Substitutions in a nanobody against a DjlA domain protein

The target is the co-chaperone DjlA N-terminal domain-containing protein from Chitinophagaceae: MMYNTYIDTADKAVCHLFLHCCFRDGNFSEAEIDSVSAKFVTLGLQKDLNFKDELVHYRSYKDTIADERQYIQDLISQINPTSELAVYSYCLELGLSDEALEFGEEELLKTIGTVLKIDATEQEIARKIFLQRQLVAANKFF

The starting nanobody, numbered sequentially rather than by an antibody scheme: QVQLVESGGGLVQAGGSLRLSCAASGSLKWAIMVGWYRQAPGKQRELVAAIILEDTTKYADSVKGRFTLSRDNAKNTVYLQMNSLKPEDTAVYYCNVEFRRDYWGQGTQVTVSS

Here is the predicted structure of the unmutated complex.
């Protein structure tokens, strides 16, 4: 599998999971790029990685992913997270960061939650907190 | 894109009841707001009822106590139960769902005769 030979560190695996959350459908909006770039910096990934280089590499293989569940499993195994819920919460923010909340994002988030083995209660809490933040961002909480 | 399909509109006598339904093609559990607006001829579109974050329901003053908004996430459907209908309730009713942006149904006509 092409991605396996390139993605050989936890930092690369985190970066590519986040790129997949934003760019799975092949569209690259400015809001999606800004959101991933901000989280890339927040996590300190710029110390060892170049964001534009990782984006180019993701683009080179994304259409060759035959088994998305296996791809997510391989990334999460490489990440070896200390908190599965933290990874899930970041994926929520990235997968739902643009103006197009559609069917594909829900199926991807379901797959990520399954692979991370987050129970339904934890997923529900994360969803409710995300929705509250979206209402604030939309300036509609008052 | 998310599509909203409204049903349940029609002609009813004053004092009667109707139940509007709005079926969504996407999962409503990711919506920050769901609800109904209405527009009578020559008037601006106005909010009728909205559920905000699954916990707060707001009603226009003119419909409080007569209309009940509910949702069924398992069926991806939003309902508006309209009781004690008045001729003033005559309008096109539009389903509205907001995820990151607003989605609108095609509208369903409600006509209340005296």
């Amino acid at each position: 599998m092409m991605y396996n030979t390139y993605i050989d560190t936890a930092d690369k695996a985190v970066c590519h999971l986040f790129l997949h959350c934003c760019f799975r459908d092949g569209n690259f909006s400015e809001a999606e790029i800004d959101s991933v770039s901000a989280k890339f910096v927040t996590l300190g990934l710029q110390k060892d990685l170049n964001f534009k280089d990782e984006l180019v590499h993701y683009r080179s293989y994304k259409d060759t992913i035959a088994d998305e569940r296996q791809y997510i499993q391989d990334l999460i195994s490489q990440i070896n997270p200390t908190s599965e819920l933290a990874v899930y919460s970041y994926c929520l923010e990235l997968g739902l960061s643009d103006e197009a909340l559609e069917f594909g994002e829900e199926e991807l988030l379901k797959t990520i939650g399954t692979v991370l083995k987050i129970d339904a209660t934890e997923q529900e809490i994360a969803r409710k907190i995300f929705l509250q933040r979206q209402l604030v961002a939309a300036n509609k909480f008052f | 894109q998310v599509q909203l399909v409204e049903s349940g509109g029609g002609l009813v006598q004053a004092g009667g009841s109707l139940r509007l339904s709005c079926a969504a093609s996407g999962s409503l559990k990711w919506a920050i707001m769901v609800g109904w607006y209405r527009q009578a001829p020559g008037k601006q579109r106005e909010l009728v009822a909205a559920i905000i974050l699954e916990d707060t329901t707001k009603y226009a003053d003119s419909v409080k106590g007569r209309f009940t908004l509910s949702r069924d996430n398992a069926k991806n459907t939003v309902y508006l139960q309209m009781n004690s209908l008045k001729p003033e309730d005559t309008a096109v009713y539009y389903c509205n769902v907001e995820f990151r942006r607003d989605y609108w149904g095609q509208g369903t006509q409600v006509t209340v005769s005296s």

All structures and binding outcomes here are computed predictions, with no measured affinities behind them.

Design 1. The starting nanobody, as the current lead, receives A to L at position 31 and E to R at position 54. Its A31 grazes target L131, and its E54 forms a salt bridge with target R127 while lying near target E124. The design scores far below the lead and yields no reliable pose. Charge reversal beside R127 is a plausible cause, although the substitutions are not separated.

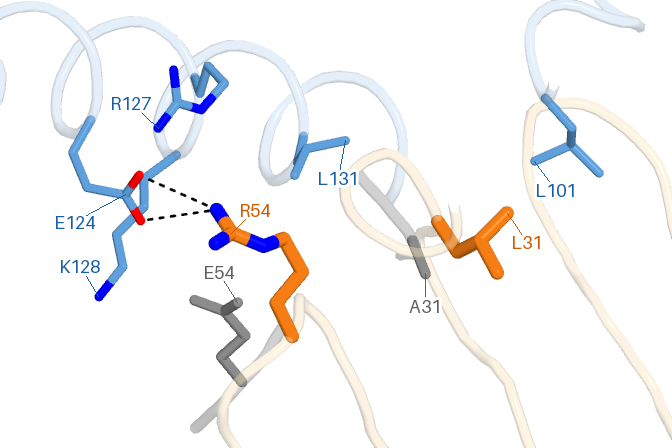
E to R at position 54 and A to L at position 31 with target E124, R127 and L131, showing old side chains in gray, new ones in orange and target residues in blue. Here and below, any dashes link polar atoms that lie close in one sampled model; the text counts only contacts that most of the models share.

Design 2. The substitutions are W to Y at position 30 and R to Q at position 100. In CDR1, W30 nestles among target L92, L96, L101, L109, R127 and F130. In CDR3, R100 hydrogen-bonds to the backbone of target L96 and S97 and rests against S97 and D98. Predicted affinity decreases sharply, and the nanobody cannot be placed with confidence. A smaller, more polar ring in a leucine-rich pocket could be responsible, as could the loss of arginine's hydrogen bonds.

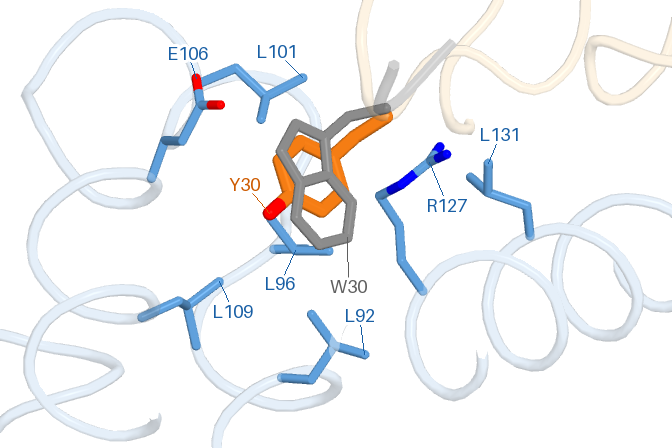
W to Y at position 30 with target L92, L96, L101 and L109.

Design 3. I to F at position 52 accompanies R to Y at position 100. Binder I52 only brushes target L135, whereas binder R100 holds the target backbone at L96 and S97. The calculation strongly disfavors the pair. No dependable complex emerges to explain why, though tyrosine is unlikely to reproduce arginine's hydrogen bonding.

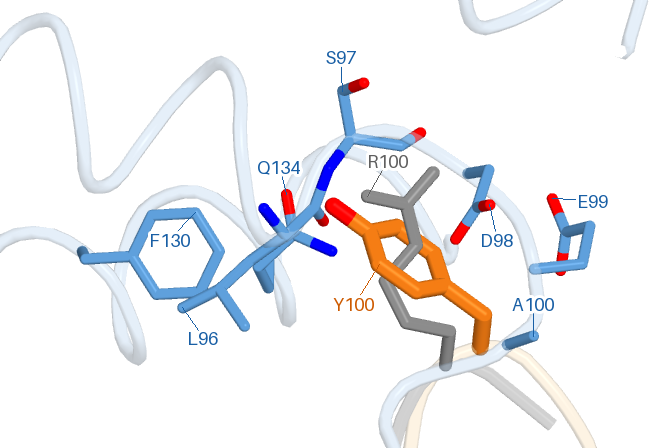
R to Y at position 100, overlaid on the earlier design's pose, with target L96, S97 and D98.

Design 4. This design makes S to T at position 27 and F to L at position 99. Binder S27 hydrogen-bonds to target E106, and binder F99 leans on target L101. It scores below the current lead. T27 keeps the bond and adds contact with target L101 and F103, but L99 hardly reaches L101. Losing the aromatic ring probably outweighs threonine's added packing.

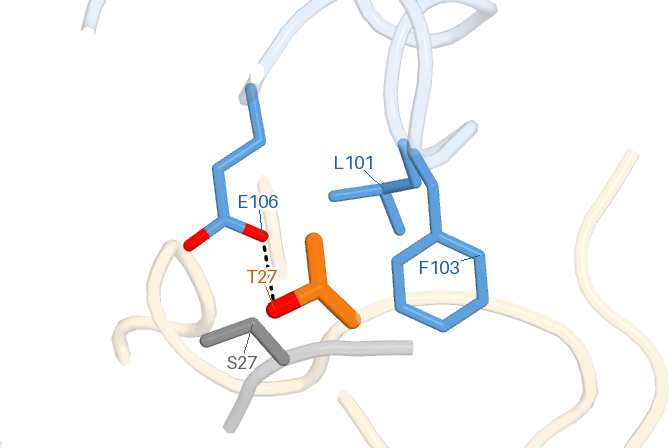
S to T at position 27 with target L101, F103 and E106.

Design 5. Next come L to E at position 53 and R to K at position 101. In CDR2, L53 lies across target L131, Q132 and L135, while binder R101 skims target E99. The result is expected to be a weaker binder. E53 keeps the same neighbors and hydrogen-bonds to the Q132 backbone, K101 has no lasting contact, and binder W30 loses target L101. Burying a carboxylate against leucines may cost more than the new bond repays.

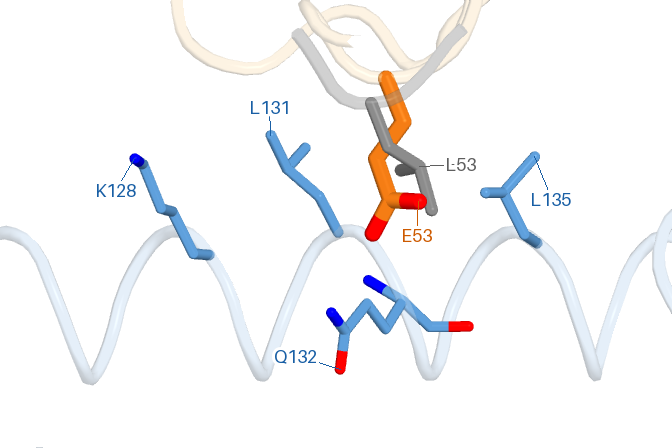
L to E at position 53 with target L131, Q132 and L135.

Design 6. A to G at position 31 is paired with F to R at position 99, replacing light contact with target L131 and packing against target L101, respectively. Predicted affinity decreases greatly, leaving no trustworthy pose. Glycine may loosen CDR1, or arginine may be ill suited to a nonpolar site.

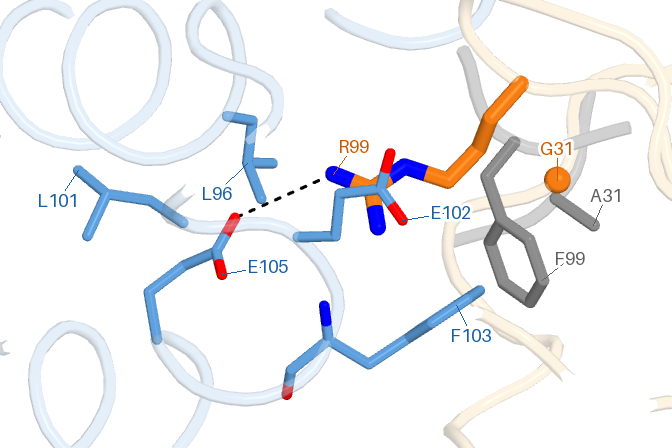
F to R at position 99 and A to G at position 31 with target L96, L101 and F103.

Design 7. Here R to Y at position 100 joins Y to A at position 103. Binder R100 engages target L96 through D98, and binder Y103 only grazes target E99. The design is disfavored by the calculation. Y100 rests on target D98 without the backbone hydrogen bonds, and A103 makes no steady contact. Since Y103 touches so little, the missing bonds are the likelier cause.

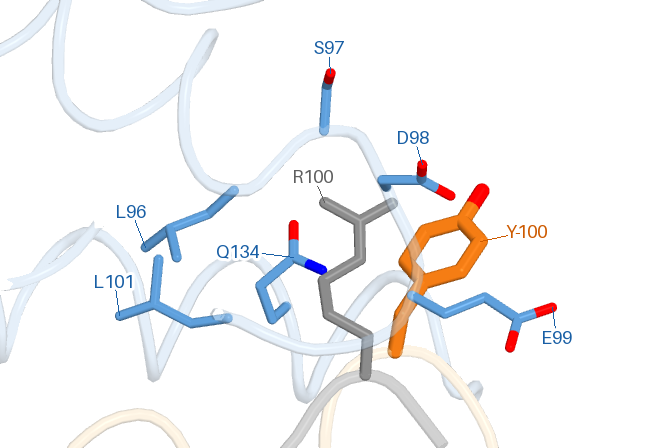
R to Y at position 100 with target L96, S97 and D98.

Design 8. The lead receives W to F at position 30 and F to I at position 99. Binder W30 fills the leucine-rich pocket, and binder F99 touches target L101. Predicted affinity decreases. I99 retains that contact, while F30 keeps target L92, L96, L101 and R127 and gains E106, but loses L109 and F130. The pocket appears to prefer the larger indole, although the effect of I99 is not isolated.

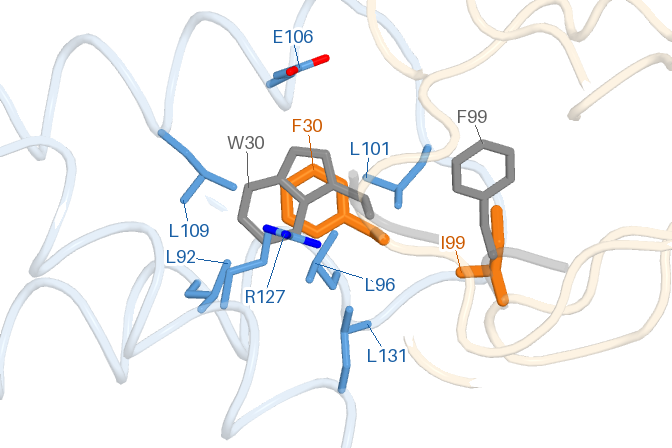
W to F at position 30 and F to I at position 99 with target L92, L96, L101 and L109.

Design 9. The substitutions are M to I at position 33 and E to D at position 54. Binder M33 has no persistent target contact, and binder E54 pairs with target R127. The design scores about level with the current lead, which is retained. D54 preserves the salt bridge, suggesting that charge matters more here than length. I33 gains target L135 and binder W30 loses target L101, among other shifts that bring no net advantage.

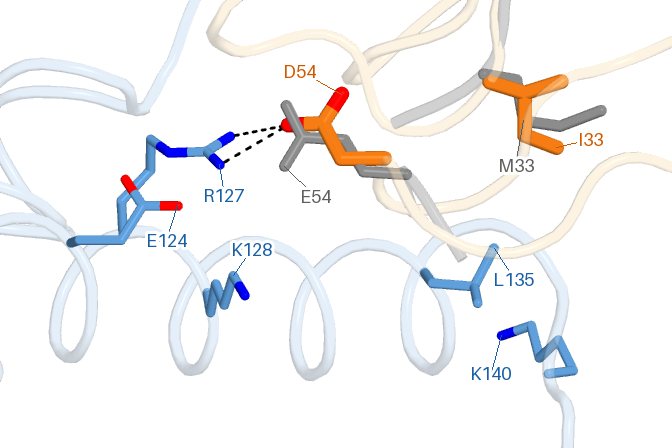
E to D at position 54 and M to I at position 33 with target E124, R127 and L135.

Design 10. S to I at position 27 comes with Y to R at position 103. The serine hydrogen-bonds to target E106, and the tyrosine brushes target E99. Predicted affinity is essentially unchanged, so the starting nanobody remains the lead. I27 only skims target L101, R103 finds no stable partner, and binder F99 gains target L96. The serine's hydrogen bond seems dispensable, or its loss is offset.

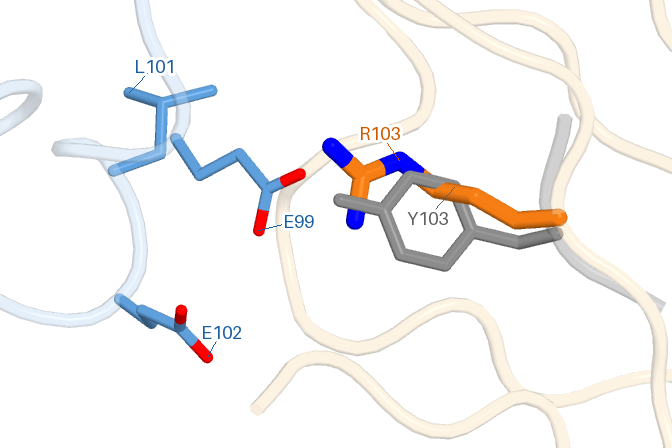
Y to R at position 103 with target E99, L101 and E102.

Design 11. This design makes K to R at position 29 and E to K at position 98. Binder K29 forms a salt bridge with target E106 and meets target R127 through packing and a backbone hydrogen bond. Binder E98 grazes target A138. Predicted affinity increases, and the design becomes the current lead. R29 keeps lysine's contacts and also bridges to target E124, while K98 stays peripheral. The broad guanidinium group probably gains enough from the acids to offset its closeness to positive R127.

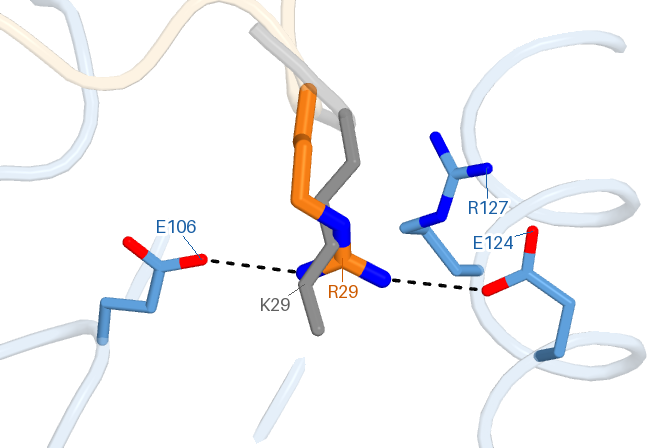
K to R at position 29 with target E106, E124 and R127.

Design 12. R to L at position 29 is combined with M to R at position 33. Binder R29 bridges target E106 and E124, whereas binder M33 lacks a steady partner. The design scores below the lead. L29 retains the backbone bond and packing with target R127, and R33 remains unengaged, which points to the lost salt bridges as the cause.

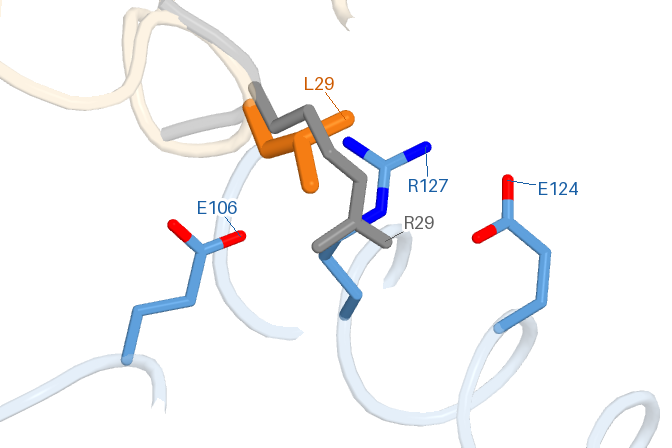
R to L at position 29 with target E106, E124 and R127.

Design 13. CDR1 receives A to Y at position 31 and I to Y at position 32. Its A31 brushes target L131, and its I32 lies along target L131, Q134 and L135. The calculation favors this design, and both tyrosines pass into the current lead. Y31 meets target A100, while Y32 extends the helix contact to target A138. Target F130 now touches binder F99 instead of W30. Broader surface coverage likely helps, but neither ring can be credited alone.

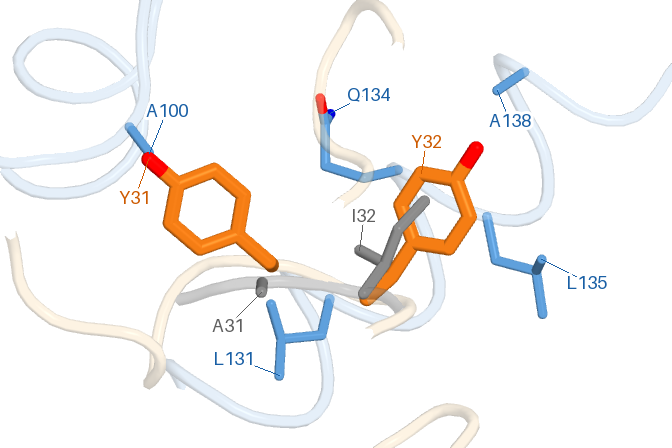
I to Y at position 32 and A to Y at position 31 with target A100, L131, L135 and A138.

Design 14. S to Y at position 27 accompanies D to T at position 55. In the lead, S27 touches target F103 and hydrogen-bonds to target E106, while D55 has no lasting contact. The design is expected to be a stronger binder and becomes the current lead. Y27 lies against target L101, E102, F103 and E106, pairs backbone to backbone with L101, and hydrogen-bonds to the G104 backbone. T55 stays unengaged, so the tyrosine's fit along this loop is the likelier explanation, though removing a charge may contribute.

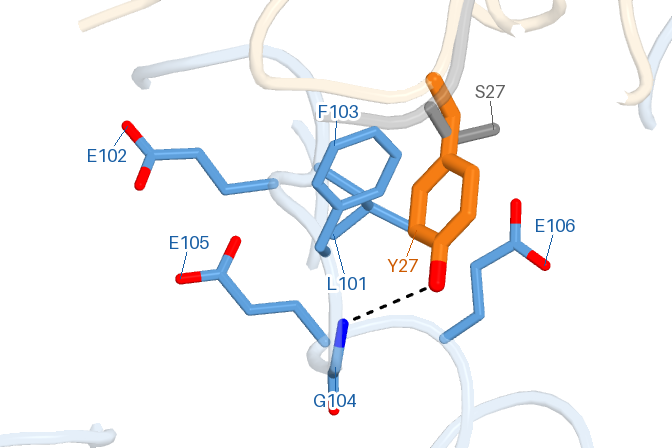
S to Y at position 27 with target L101, E102, F103, G104 and E106.

Design 15. The substitutions are Y to F at position 32 and Y to S at position 103. Binder Y32 covers target L131, Q134, L135 and A138, and binder Y103 skims target E99. Predicted affinity decreases. F32 keeps the same partners, and S103 has no steady contact. Elsewhere, binder Y27 loses its packing with target L101 and its bond to G104, and binder Y31 leaves target A100. The local contacts do not explain the decline, but the loops may have shifted.

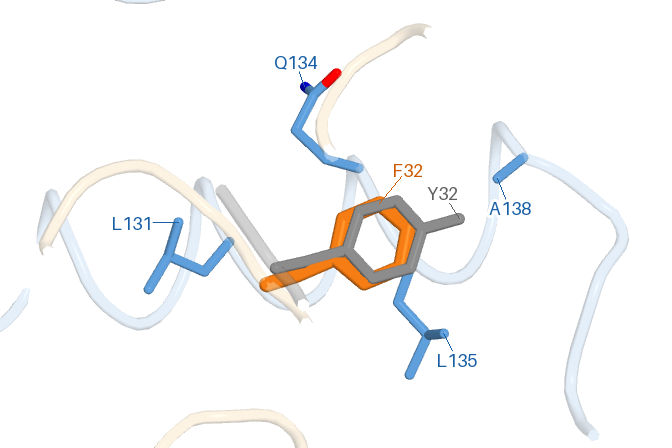
Y to F at position 32 with target L131, Q134, L135 and A138.

Design 14 is the best overall and scores far above the start. It carries Y27, R29, Y31, Y32, T55 and K98: QVQLVESGGGLVQAGGSLRLSCAASGYLRWYYMVGWYRQAPGKQRELVAAIILETTTKYADSVKGRFTLSRDNAKNTVYLQMNSLKPEDTAVYYCNVKFRRDYWGQGTQVTVSS

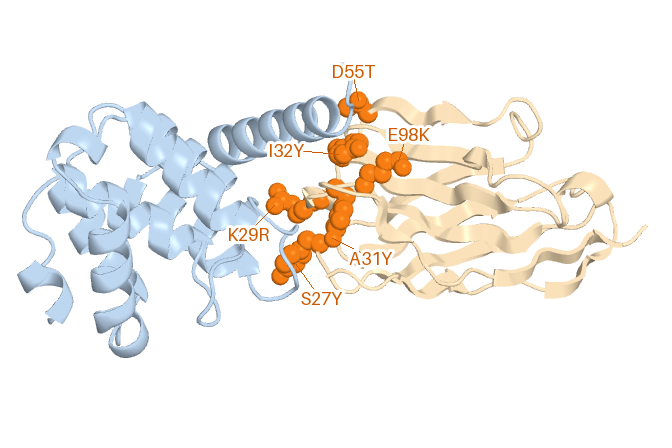
The final complex, with the target pale blue, the binder pale orange and side chains that differ from the start as orange spheres.

The predictions favor an aromatic CDR1 supported by well-placed charges. Binder W30 fills the leucine-rich pocket, Y27 follows the target loop from L101 to G104, and Y31 covers target A100. Binder Y32 and L53 supply nonpolar surface for the target helix around L131 and L135, while F99 in CDR3 meets target L96 and F130. Arginine is favored at binder position 29 for target E106 and E124, and at position 100 for the target backbone at L96 and S97. Either acidic residue at position 54 can pair with target R127.

With the caution that every substitution is tested as part of a pair, the predictions disfavor smaller rings at binder position 30, nonaromatic residues at 99, loss of the positive charge at 29 or 100, an acid at 53 and charge reversal at 54.